# Mutating a helical minibinder against a CBS domain-containing protein

Target, a CBS domain-containing protein: MRVSEGMSSLVLMIGPGHTLRQAARLMAARKVGAAVVHDADSQGYGILTERDILRSIAAEQDPDVEIAGDHLTRDVVFADPAWSLDDAAAAMLRGGFRHLIVTSGGGVAGILSMRDVVRCWSDQHITV

Starting binder, 86 residues: DEEEEKLEKYRKQFKKFKELVEILEDNDDLSDKEFIKIFEELDNLMYDLLTYLAEHSGHHSPHSLFKLLERYFDFQEKFFEKLAQQ

Structure prediction before any mutation:
Amino acid sequence: MRVSEGMSSLVLMIGPGHTLRQAARLMAARKVGAAVVHDADSQGYGILTERDILRSIAAEQDPDVEIAGDHLTRDVVFADPAWSLDDAAAAMLRGGFRHLIVTSGGGVAGILSMRDVVRCWSDQHITV
Amino acid sequence: DEEEEKLEKYRKQFKKFKELVEILEDNDDLSDKEFIKIFEELDNLMYDLLTYLAEHSGHHSPHSLFKLLERYFDFQEKFFEKLAQQ
């Protein structure tokens, strides 16, 4: 199975100035667990996840004040849509990261999460 | 021996994972901070359990773990949706 078969192609893109509440509402409405954050000043990509937002709430921060740019992960890992899903999963387990940005043709094609991997393994790769 | 110890660790972690998922499902009066602390522990256990399976492929049926992980993911998604609507 390829990364392209397991990834979410519904990519939510937000700016670093979005509040965590705005980001959470967009993520919930689109049913995605992460947003790609494009920081024009650094010319790079970051990922803001549900977990990042939940950690801010657990720290008793105000989601109407906190912004995506202060809570994202900038050291993102990129993947190719044609890579083996199992190899991508092994990389996530070994590296301790939970999401990959999938790129194709110079743009963001999708996001692969460990949740996506488990769902694929449960449905198609694992014989009982 | 070392392999038997790793398997026993996996079994204890699986049991702990299941217990924590049941706590999430059975307790709706925990604080957000308490829920999120449990999510962090479940994520650490998930990575340990999946790493063991990857290193010992073909030795164990992962079906029960994947079903348990789907219960956890469903709970976390619903929890996040509720927080997002506040």
């Amino acid at each position: 199975m390829r990364v392209s078969e397991g990834m979410s192609s519904l990519v939510l893109m937000i700016g670093p100035g979005h509040t965590l509440r705005q980001a959470a509402r967009l993520m919930a409405a689109r049913k995605v667990g992460a947003a790609v954050v494009h920081d024009a000043d650094s010319q790079g990509y970051g990922i803001l996840t549900e977990r990042d937002i939940l950690r801010s709430i657990a720290a008793e921060q105000d989601p109407d004040v906190e912004i995506a740019g202060d809570h994202l992960t900038r050291d993102v890992v990129f993947a190719d849509p044609a890579w083996s899903l199992d190899d991508a999963a092994a990389a996530m387990l070994r590296g301790g990261f939970r999401h990959l940005i999938v790129t194709s043709g110079g743009g963001v094609a999708g996001i692969l999460s460990m949740r996506d991997v488990v769902r694929c393994w449960s449905d198609q790769h694992i014989t009982v | 021996d070392e392999e038997e110890e790793k398997l026993e660790k996996y079994r204890k972690q699986f049991k702990k994972f299941k217990e924590l998922v049941e706590i999430l499902e059975d307790n709706d009066d925990l604080s957000d901070k308490e829920f999120i602390k449990i999510f962090e522990e479940l994520d650490n256990l998930m990575y340990d359990l999946l790493t063991y399976l990857a290193e010992h492929s073909g030795h164990h049926s992962p079906h029960s773990l994947f079903k348990l992980l789907e219960r956890y993911f469903d709970f976390q998604e619903k929890f996040f949706e509720k927080l997002a609507q506040q």

The site on the target was largely helical. It combined nonpolar surfaces around Leu54, Leu93, Met114, Val118 and Trp121 with the charged Arg51, Arg55, Arg98, Arg115 and Arg119. The binder met it with its second and third helices, and its starting sequence served as the first parent sequence.

All structures and binding effects described here were computed, and none was measured.

## 1. Y47S+F80V

Binder Tyr47 lay against target Leu93, Gly96, Arg98 and Met114 and hydrogen-bonded to the Phe97 backbone. Binder Phe80 covered target Ala24, Met27, Glu50, Ile53 and Leu54. Predicted affinity showed no real departure from the parent sequence, which was kept.

Ser47 only grazed the target, and Val80 retained Ala24 and Glu50. New contacts from binder Phe35, Ile36 and Met46 may have compensated.

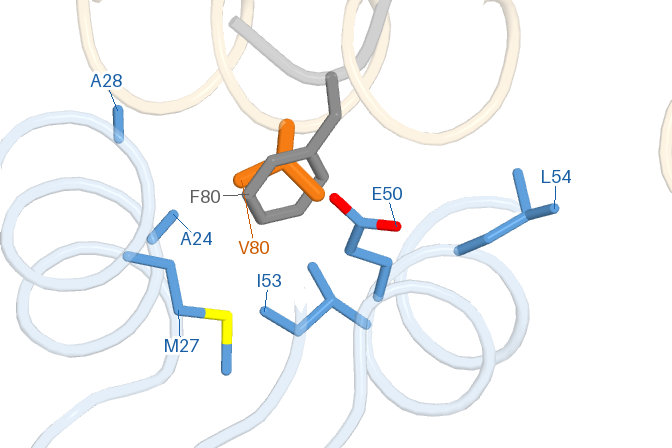
F80V near target Ala24, Met27, Glu50 and Leu54, with the old side chain gray, the new one orange and target residues blue. Only one of the repeated predictions is pictured each time, with dashes for its possible hydrogen bonds; the text follows the consensus of the predictions, so the two can differ.

## 2. F39M+Q86M

Binder Phe39 rested on target Leu54, while the terminal Gln86 brushed target Arg21 and Arg25. The pair seemed unfavorable to predicted binding and was dropped.

Met39 still reached Leu54, and the Met86 backbone hydrogen-bonded to Arg21. Binder Glu40 lost its salt bridge to target Arg51, a possible cost.

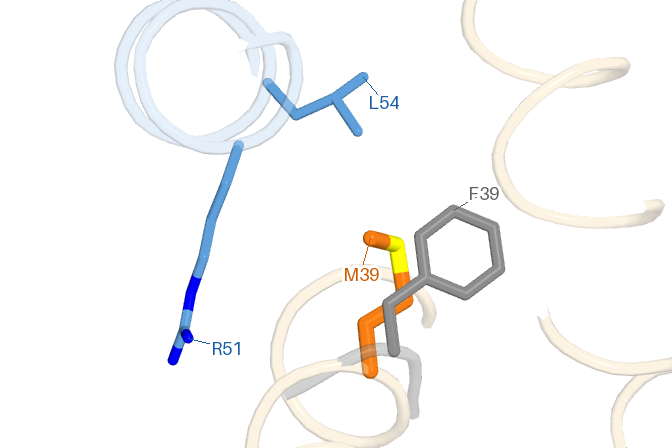
F39M beside target Arg51 and Leu54.

## 3. E70S+F73G

Binder Glu70 paired with target Arg119, and Phe73 lay across target Arg115 and Val118. The modelled interface was far less stable, and the mutant was discarded.

Ser70 made no lasting contact, and Gly73 offered only a backbone hydrogen bond to Arg115. Glycine probably left a gap and may also have loosened the helix.

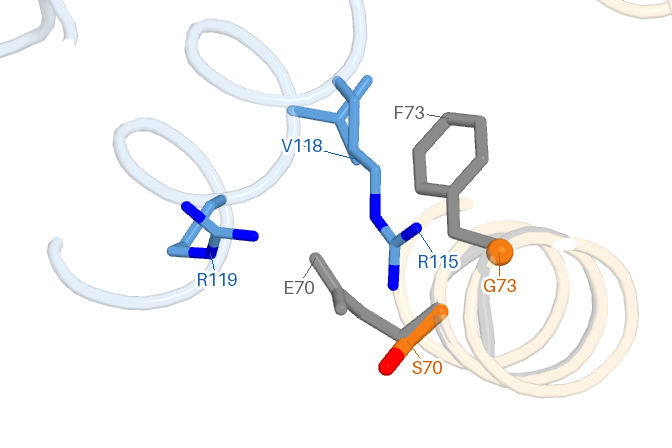
F73G and E70S with target Arg115, Val118 and Arg119.

## 4. F39W+E70D

These mutations altered binder Phe39, on target Leu54, and Glu70, the partner of target Arg119. Predicted affinity declined from the parent sequence, which stayed.

Trp39 spread onto target Arg51, whose salt bridge to binder Glu40 disappeared, and the shorter Asp70 scarcely reached Arg119. The bulky indole may have disturbed Arg51, though neither mutation was tested alone.

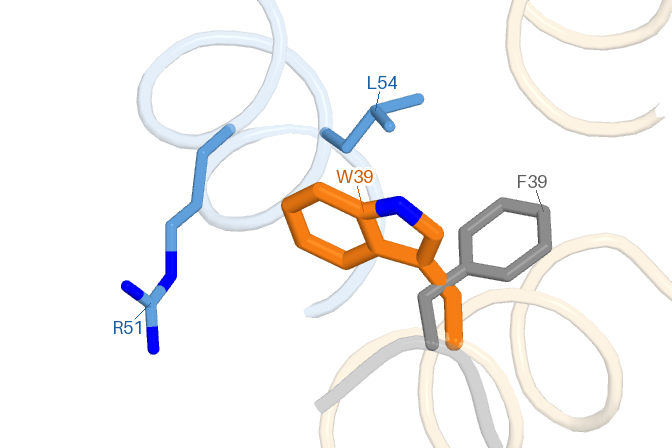
F39W beside target Arg51 and Leu54.

## 5. M46I+F66Y

Binder Met46 grazed target Met114, and Phe66 sat against target Trp121, Ser122 and Ile126. The combination appeared unfavorable to computed binding and was set aside.

Ile46 had no stable partner, while Tyr66 exchanged Ile126 for Val118 and His125. The contacts did not clearly explain the decline.

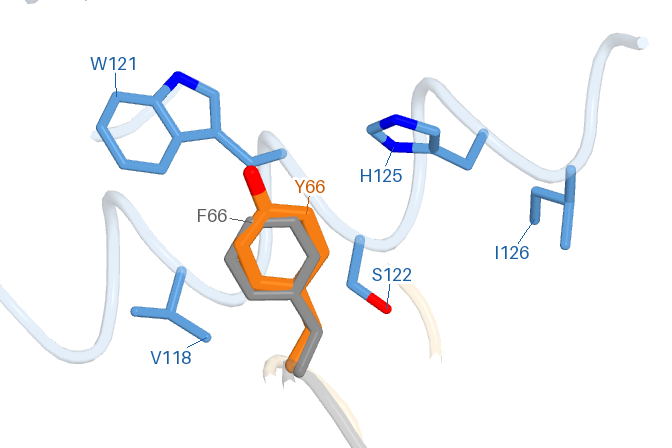
F66Y among target Val118, Trp121, Ser122, His125 and Ile126.

## 6. M46S+L50M

Binder Met46 lightly touched target Met114, while Leu50 nestled against both Leu93 and Met114. The modelled interface was less stable, so the parent sequence remained.

Ser46 fell out of contact, Met50 traded Met114 for Trp121, and binder Tyr47 also left Met114. Uncovering this nonpolar residue was a plausible cost.

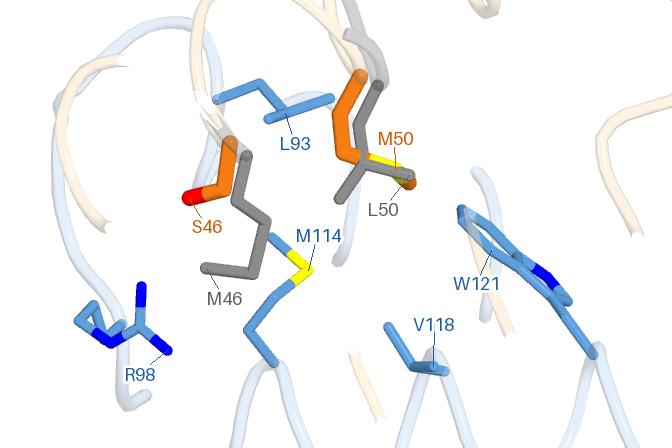
L50M and M46S near target Leu93, Met114 and Trp121.

## 7. L69H+E70D

Binder Leu69 leaned on target Val118, next to the Glu70 salt bridge with target Arg119. Predicted affinity fell steeply, and the mutant was dropped.

No reliable bound arrangement emerged. The earlier Asp70 mutant had declined less, suggesting that a polar histidine suited the Val118 surface poorly.

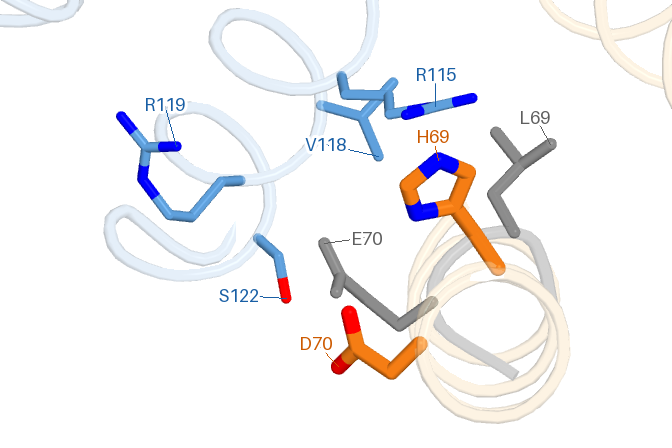
L69H and E70D with target Arg115, Val118, Arg119 and Ser122.

## 8. H63Q+E70L

Binder His63 brushed target Val128, and Glu70 formed its salt bridge with target Arg119. The pair seemed favorable to predicted binding, and this mutant became the parent sequence.

Gln63 hydrogen-bonded to target Ser122 and the Ile126 backbone and lay against His125. Leu70 covered Val118 and Arg119. Nonpolar packing, which an arginine's long stem can support, may have replaced the salt bridge in a way Ser70 and Asp70 could not. Gln63 could equally have supplied the gain.

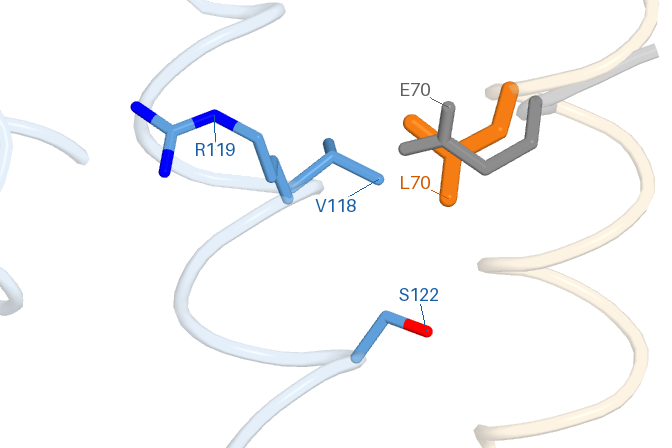
E70L with target Val118, Arg119 and Ser122.

## 9. E40T+L69R

Binder Glu40 formed salt bridges with target Arg51 and Arg55, and Leu69 touched target Val118. The modelled interface was much less stable, and the mutant was discarded.

The binder could not be placed with confidence. Removing an acid and adding an arginine probably suited this basic site badly, especially with the new charge facing a valine.

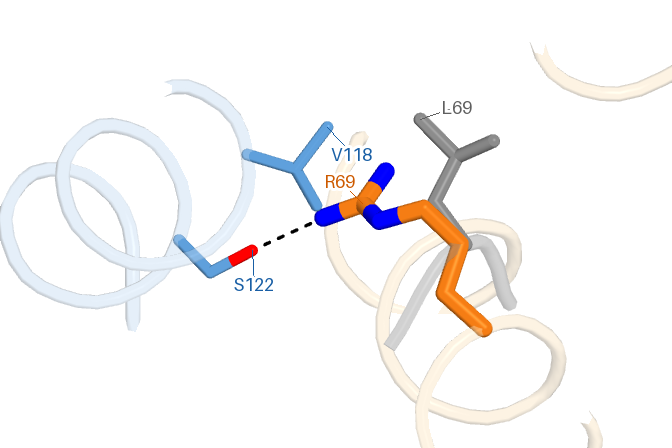
L69R near target Val118 and Ser122.

## 10. F73V+E77F

Binder Phe73 covered target Arg115 and Val118, with a backbone hydrogen bond to Arg115, which also paired with binder Glu77. Predicted affinity dropped sharply from the parent sequence, which was retained.

Val73 touched only Arg115. Phe77 lay on target Lys31 and Arg115 but could form no salt bridge. A ring one turn along apparently could not replace the one over Val118.

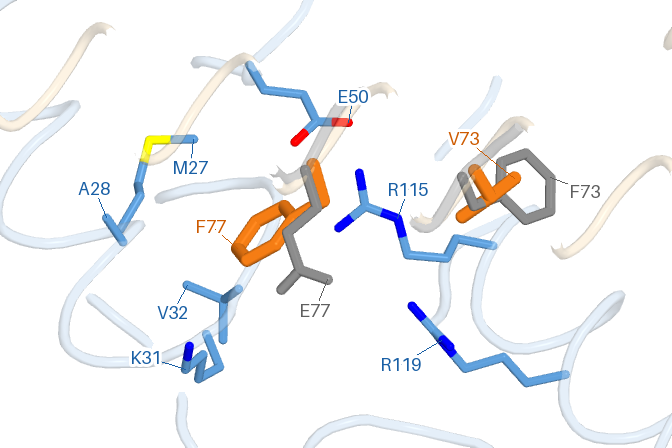
E77F and F73V near target Lys31, Glu50, Arg115 and Arg119.

## 11. D43E+F66R

Binder Asp43 bridged target Arg51 and Arg98, while Phe66 contacted target Val118, Trp121 and Ser122. The pair appeared unfavorable to computed binding and was not kept.

Glu43 preserved both salt bridges, and Arg66 hydrogen-bonded to the Val118 and Arg119 backbones. However, binder Gln63 left target His125, Leu70 left Arg119, and Gln76 lost its bond to Arg51. The arginine may have unsettled its neighbors.

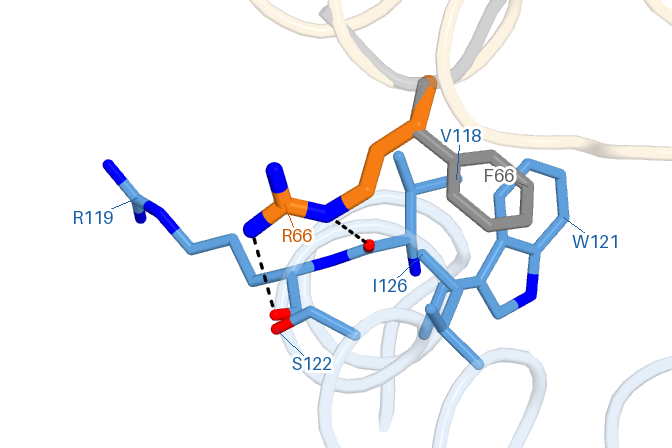
F66R among target Val118, Arg119, Trp121 and Ser122.

## 12. L50A+H60W

Binder Leu50 lay against target Leu93 and Met114, and the loop residue His60 skimmed target Val128. The modelled interface was far less stable, leaving the parent sequence unchanged.

Ala50 reached only Leu93, and Trp60 found no lasting partner. As with Met50, position 50 lost Met114, hinting that leucine's size and shape mattered.

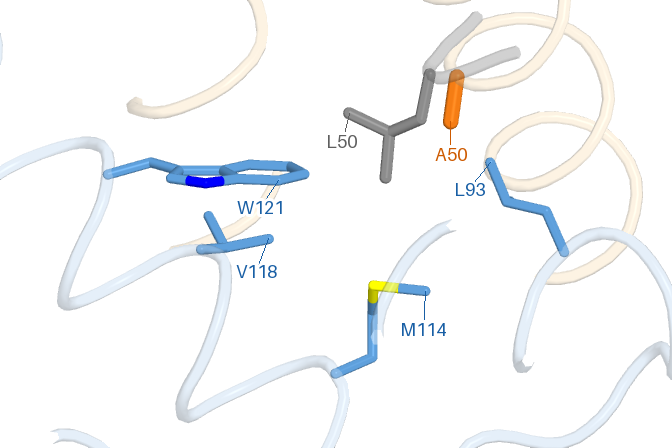
L50A with target Leu93, Met114, Val118 and Trp121.

## 13. Y47F+P62A

Binder Tyr47 touched target Leu93, Gly96 and Arg98 and hydrogen-bonded to the Phe97 backbone. Binder Pro62 contacted target Thr127 and Val128. Predicted affinity improved, and this mutant became the parent sequence.

Phe47 kept the packing and extended it to Phe97, so the hydroxyl seemed dispensable. Ala62 lost contact with the target but may have steadied the third helix. Their contributions could not be separated.

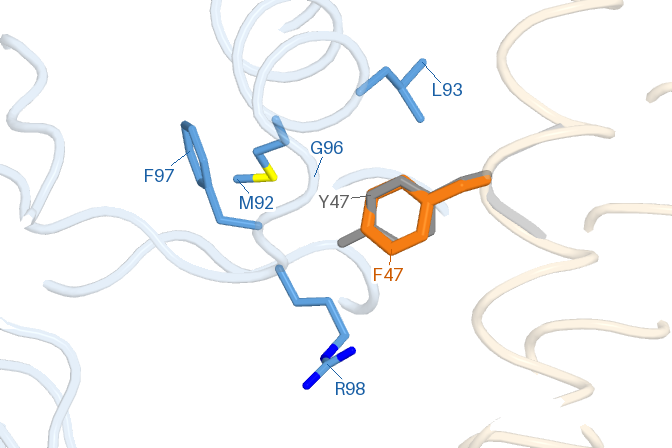
Y47F among target Leu93, Gly96, Phe97 and Arg98.

## 14. E77Q+L83I

Binder Glu77 paired with target Arg115, and Leu83 grazed target Leu54 and Ile57. The mutations seemed inconsequential for predicted binding and were not adopted.

Gln77 hydrogen-bonded to Arg115 and Ile83 settled on Leu54, perhaps offsetting the hydrogen bonds that binder Tyr72 and Gln76 lost with target Arg51.

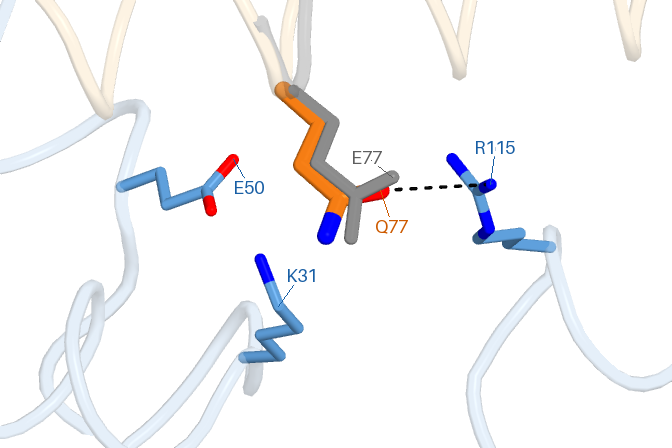
E77Q near target Lys31, Glu50 and Arg115.

## 15. E8K+E77Q

Binder Glu8, in the first helix, had no regular target contact, whereas Glu77 held target Arg115. The modelled interface was about as stable as before, and the parent sequence stayed.

Lys8 remained out of contact, and Gln77 only skimmed target Lys31, Glu50 and Arg115. Both Gln77 mutants suggested that this salt bridge contributed little.

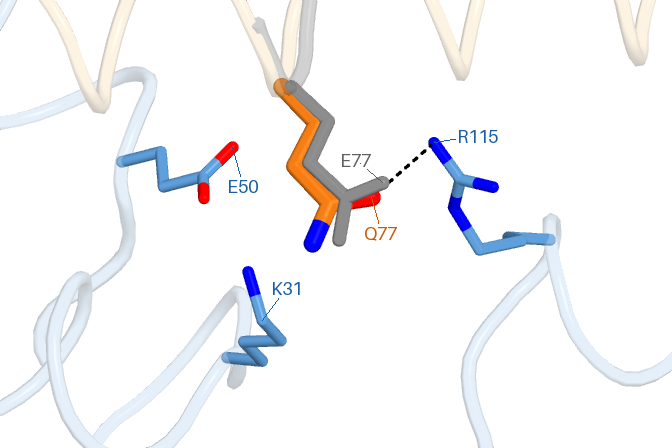
E77Q with target Lys31, Glu50 and Arg115.

## 16. T51W+A84W

Binder Thr51 brushed target Leu93, and Ala84 rested on target Ala24. Predicted affinity hardly departed from the parent sequence, which was kept.

Trp51 lay on target Leu93 and Arg94, and Trp84 spanned target Arg21, Ala24, Ile53, Ile57 and Pro63. The contacts did not explain why this wider coverage brought no gain.

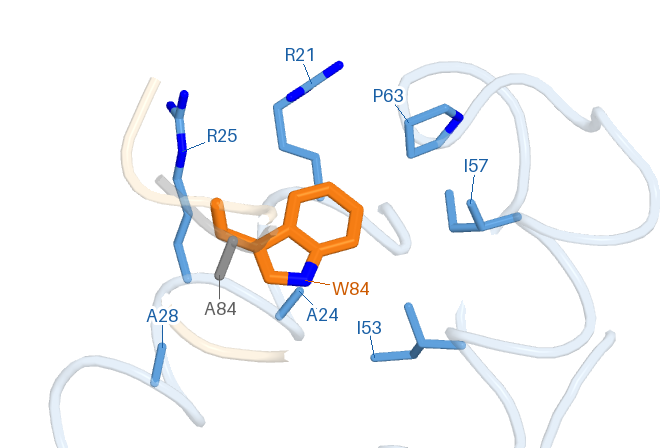
A84W among target Arg21, Ala24, Ile53, Ile57 and Pro63.

## 17. E81Q+Q86H

Binder Glu81 paired with target Lys31, and the Gln86 backbone hydrogen-bonded to target Arg25. The pair appeared to matter little for computed binding and was not carried forward.

Gln81 only grazed Ala28 and Lys31, and the His86 backbone bonded to Arg21 instead. These peripheral polar contacts were probably weakened by water in any case.

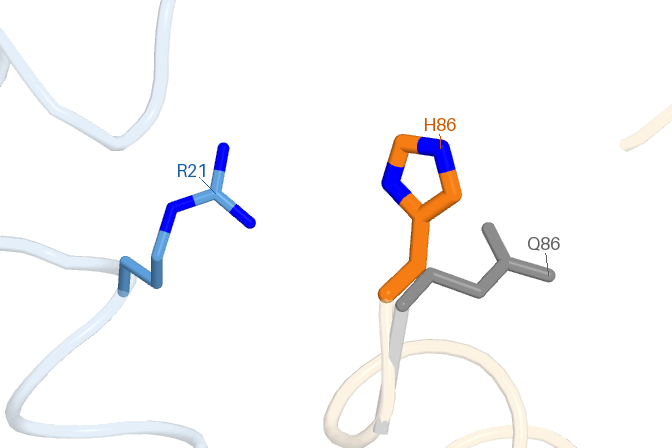
Q86H beside target Arg21.

## 18. F66M+F73L

Binder Phe66 covered target Val118, Trp121 and Ser122, and Phe73 covered Arg115 and Val118. The modelled interface was much less stable, and the mutant was dropped.

Met66 lost Val118. Leu73 kept both packing partners but not the backbone hydrogen bond, and binder Tyr72 and Gln76 released target Arg51. Aliphatic side chains apparently could not reproduce the fit of the flat rings.

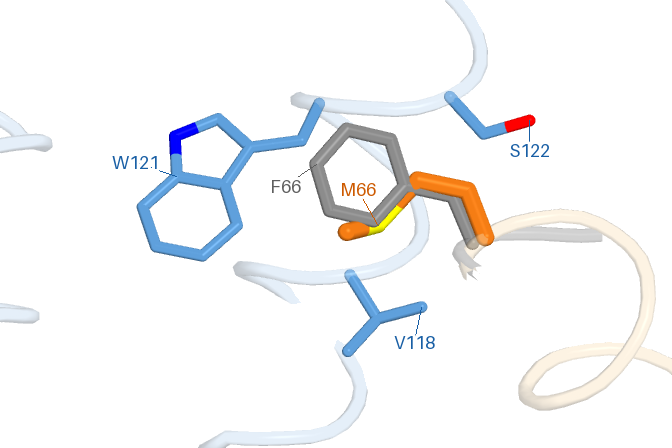
F66M with target Val118, Trp121 and Ser122.

## 19. Y72M+F73M

Binder Tyr72 hydrogen-bonded to target Arg51, and Phe73 lay across target Arg115 and Val118. Predicted affinity declined steeply, so the parent sequence stood.

Met72 lost contact. Met73 still touched both residues, but binder Phe39 left target Leu54, Phe66 left Val118, and Gln76 left Arg51. The two rings may have helped seat both helices.

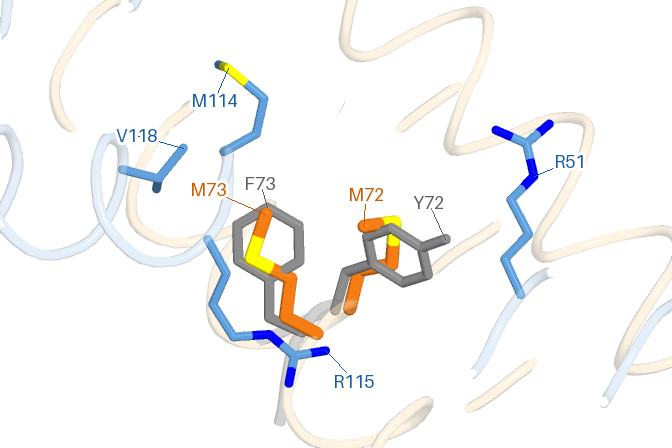
F73M and Y72M near target Arg51, Met114, Arg115 and Val118.

## The final design and what the target favored

The best design was mutant 13, carrying Y47F+P62A+H63Q+E70L. Its predicted binding was far better than that of the starting binder, and its interface was modelled with confidence.

Final binder: DEEEEKLEKYRKQFKKFKELVEILEDNDDLSDKEFIKIFEELDNLMFDLLTYLAEHSGHHSAQSLFKLLLRYFDFQEKFFEKLAQQ

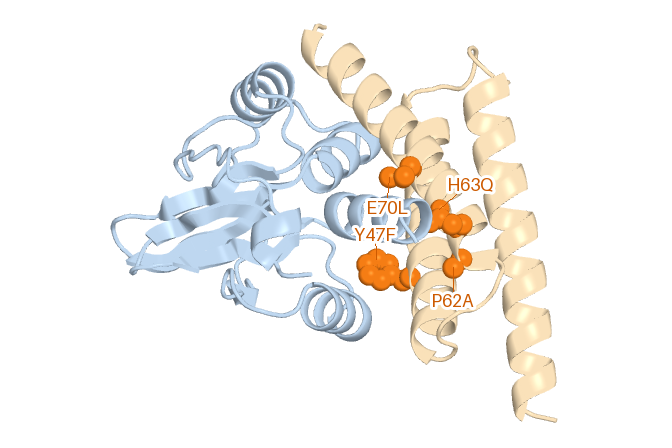
The final complex, with the target pale blue, the binder pale orange and side chains that differ from the start as orange spheres.

The predictions favored a nonpolar core over target Val118, built from binder Phe66, Leu69, Leu70 and Phe73, with Gln63 alongside at target His125. Binder Leu50, Met46 and Phe47 covered the target patch of Leu93, Arg98 and Met114, and Phe39 sat on target Leu54. The favored designs also kept the acidic Glu40 and Asp43 facing target Arg51, Arg55 and Arg98.

Because mutations came in pairs, preferences at single positions remained inferences. Every mutant that replaced Phe73 or put a polar or charged residue at 69 was predicted to bind far worse, and all those replacing Phe39, Met46, Leu50 or Phe66 also declined. By contrast, mutants with smaller residues at 47 and 80, neutral amides at 77 or 81, or tryptophans at 51 and 84 changed little. Overall, the predictions favored keeping the central phenylalanines and leucines, complementing the target's arginines, and avoiding gaps or positive charge over Val118.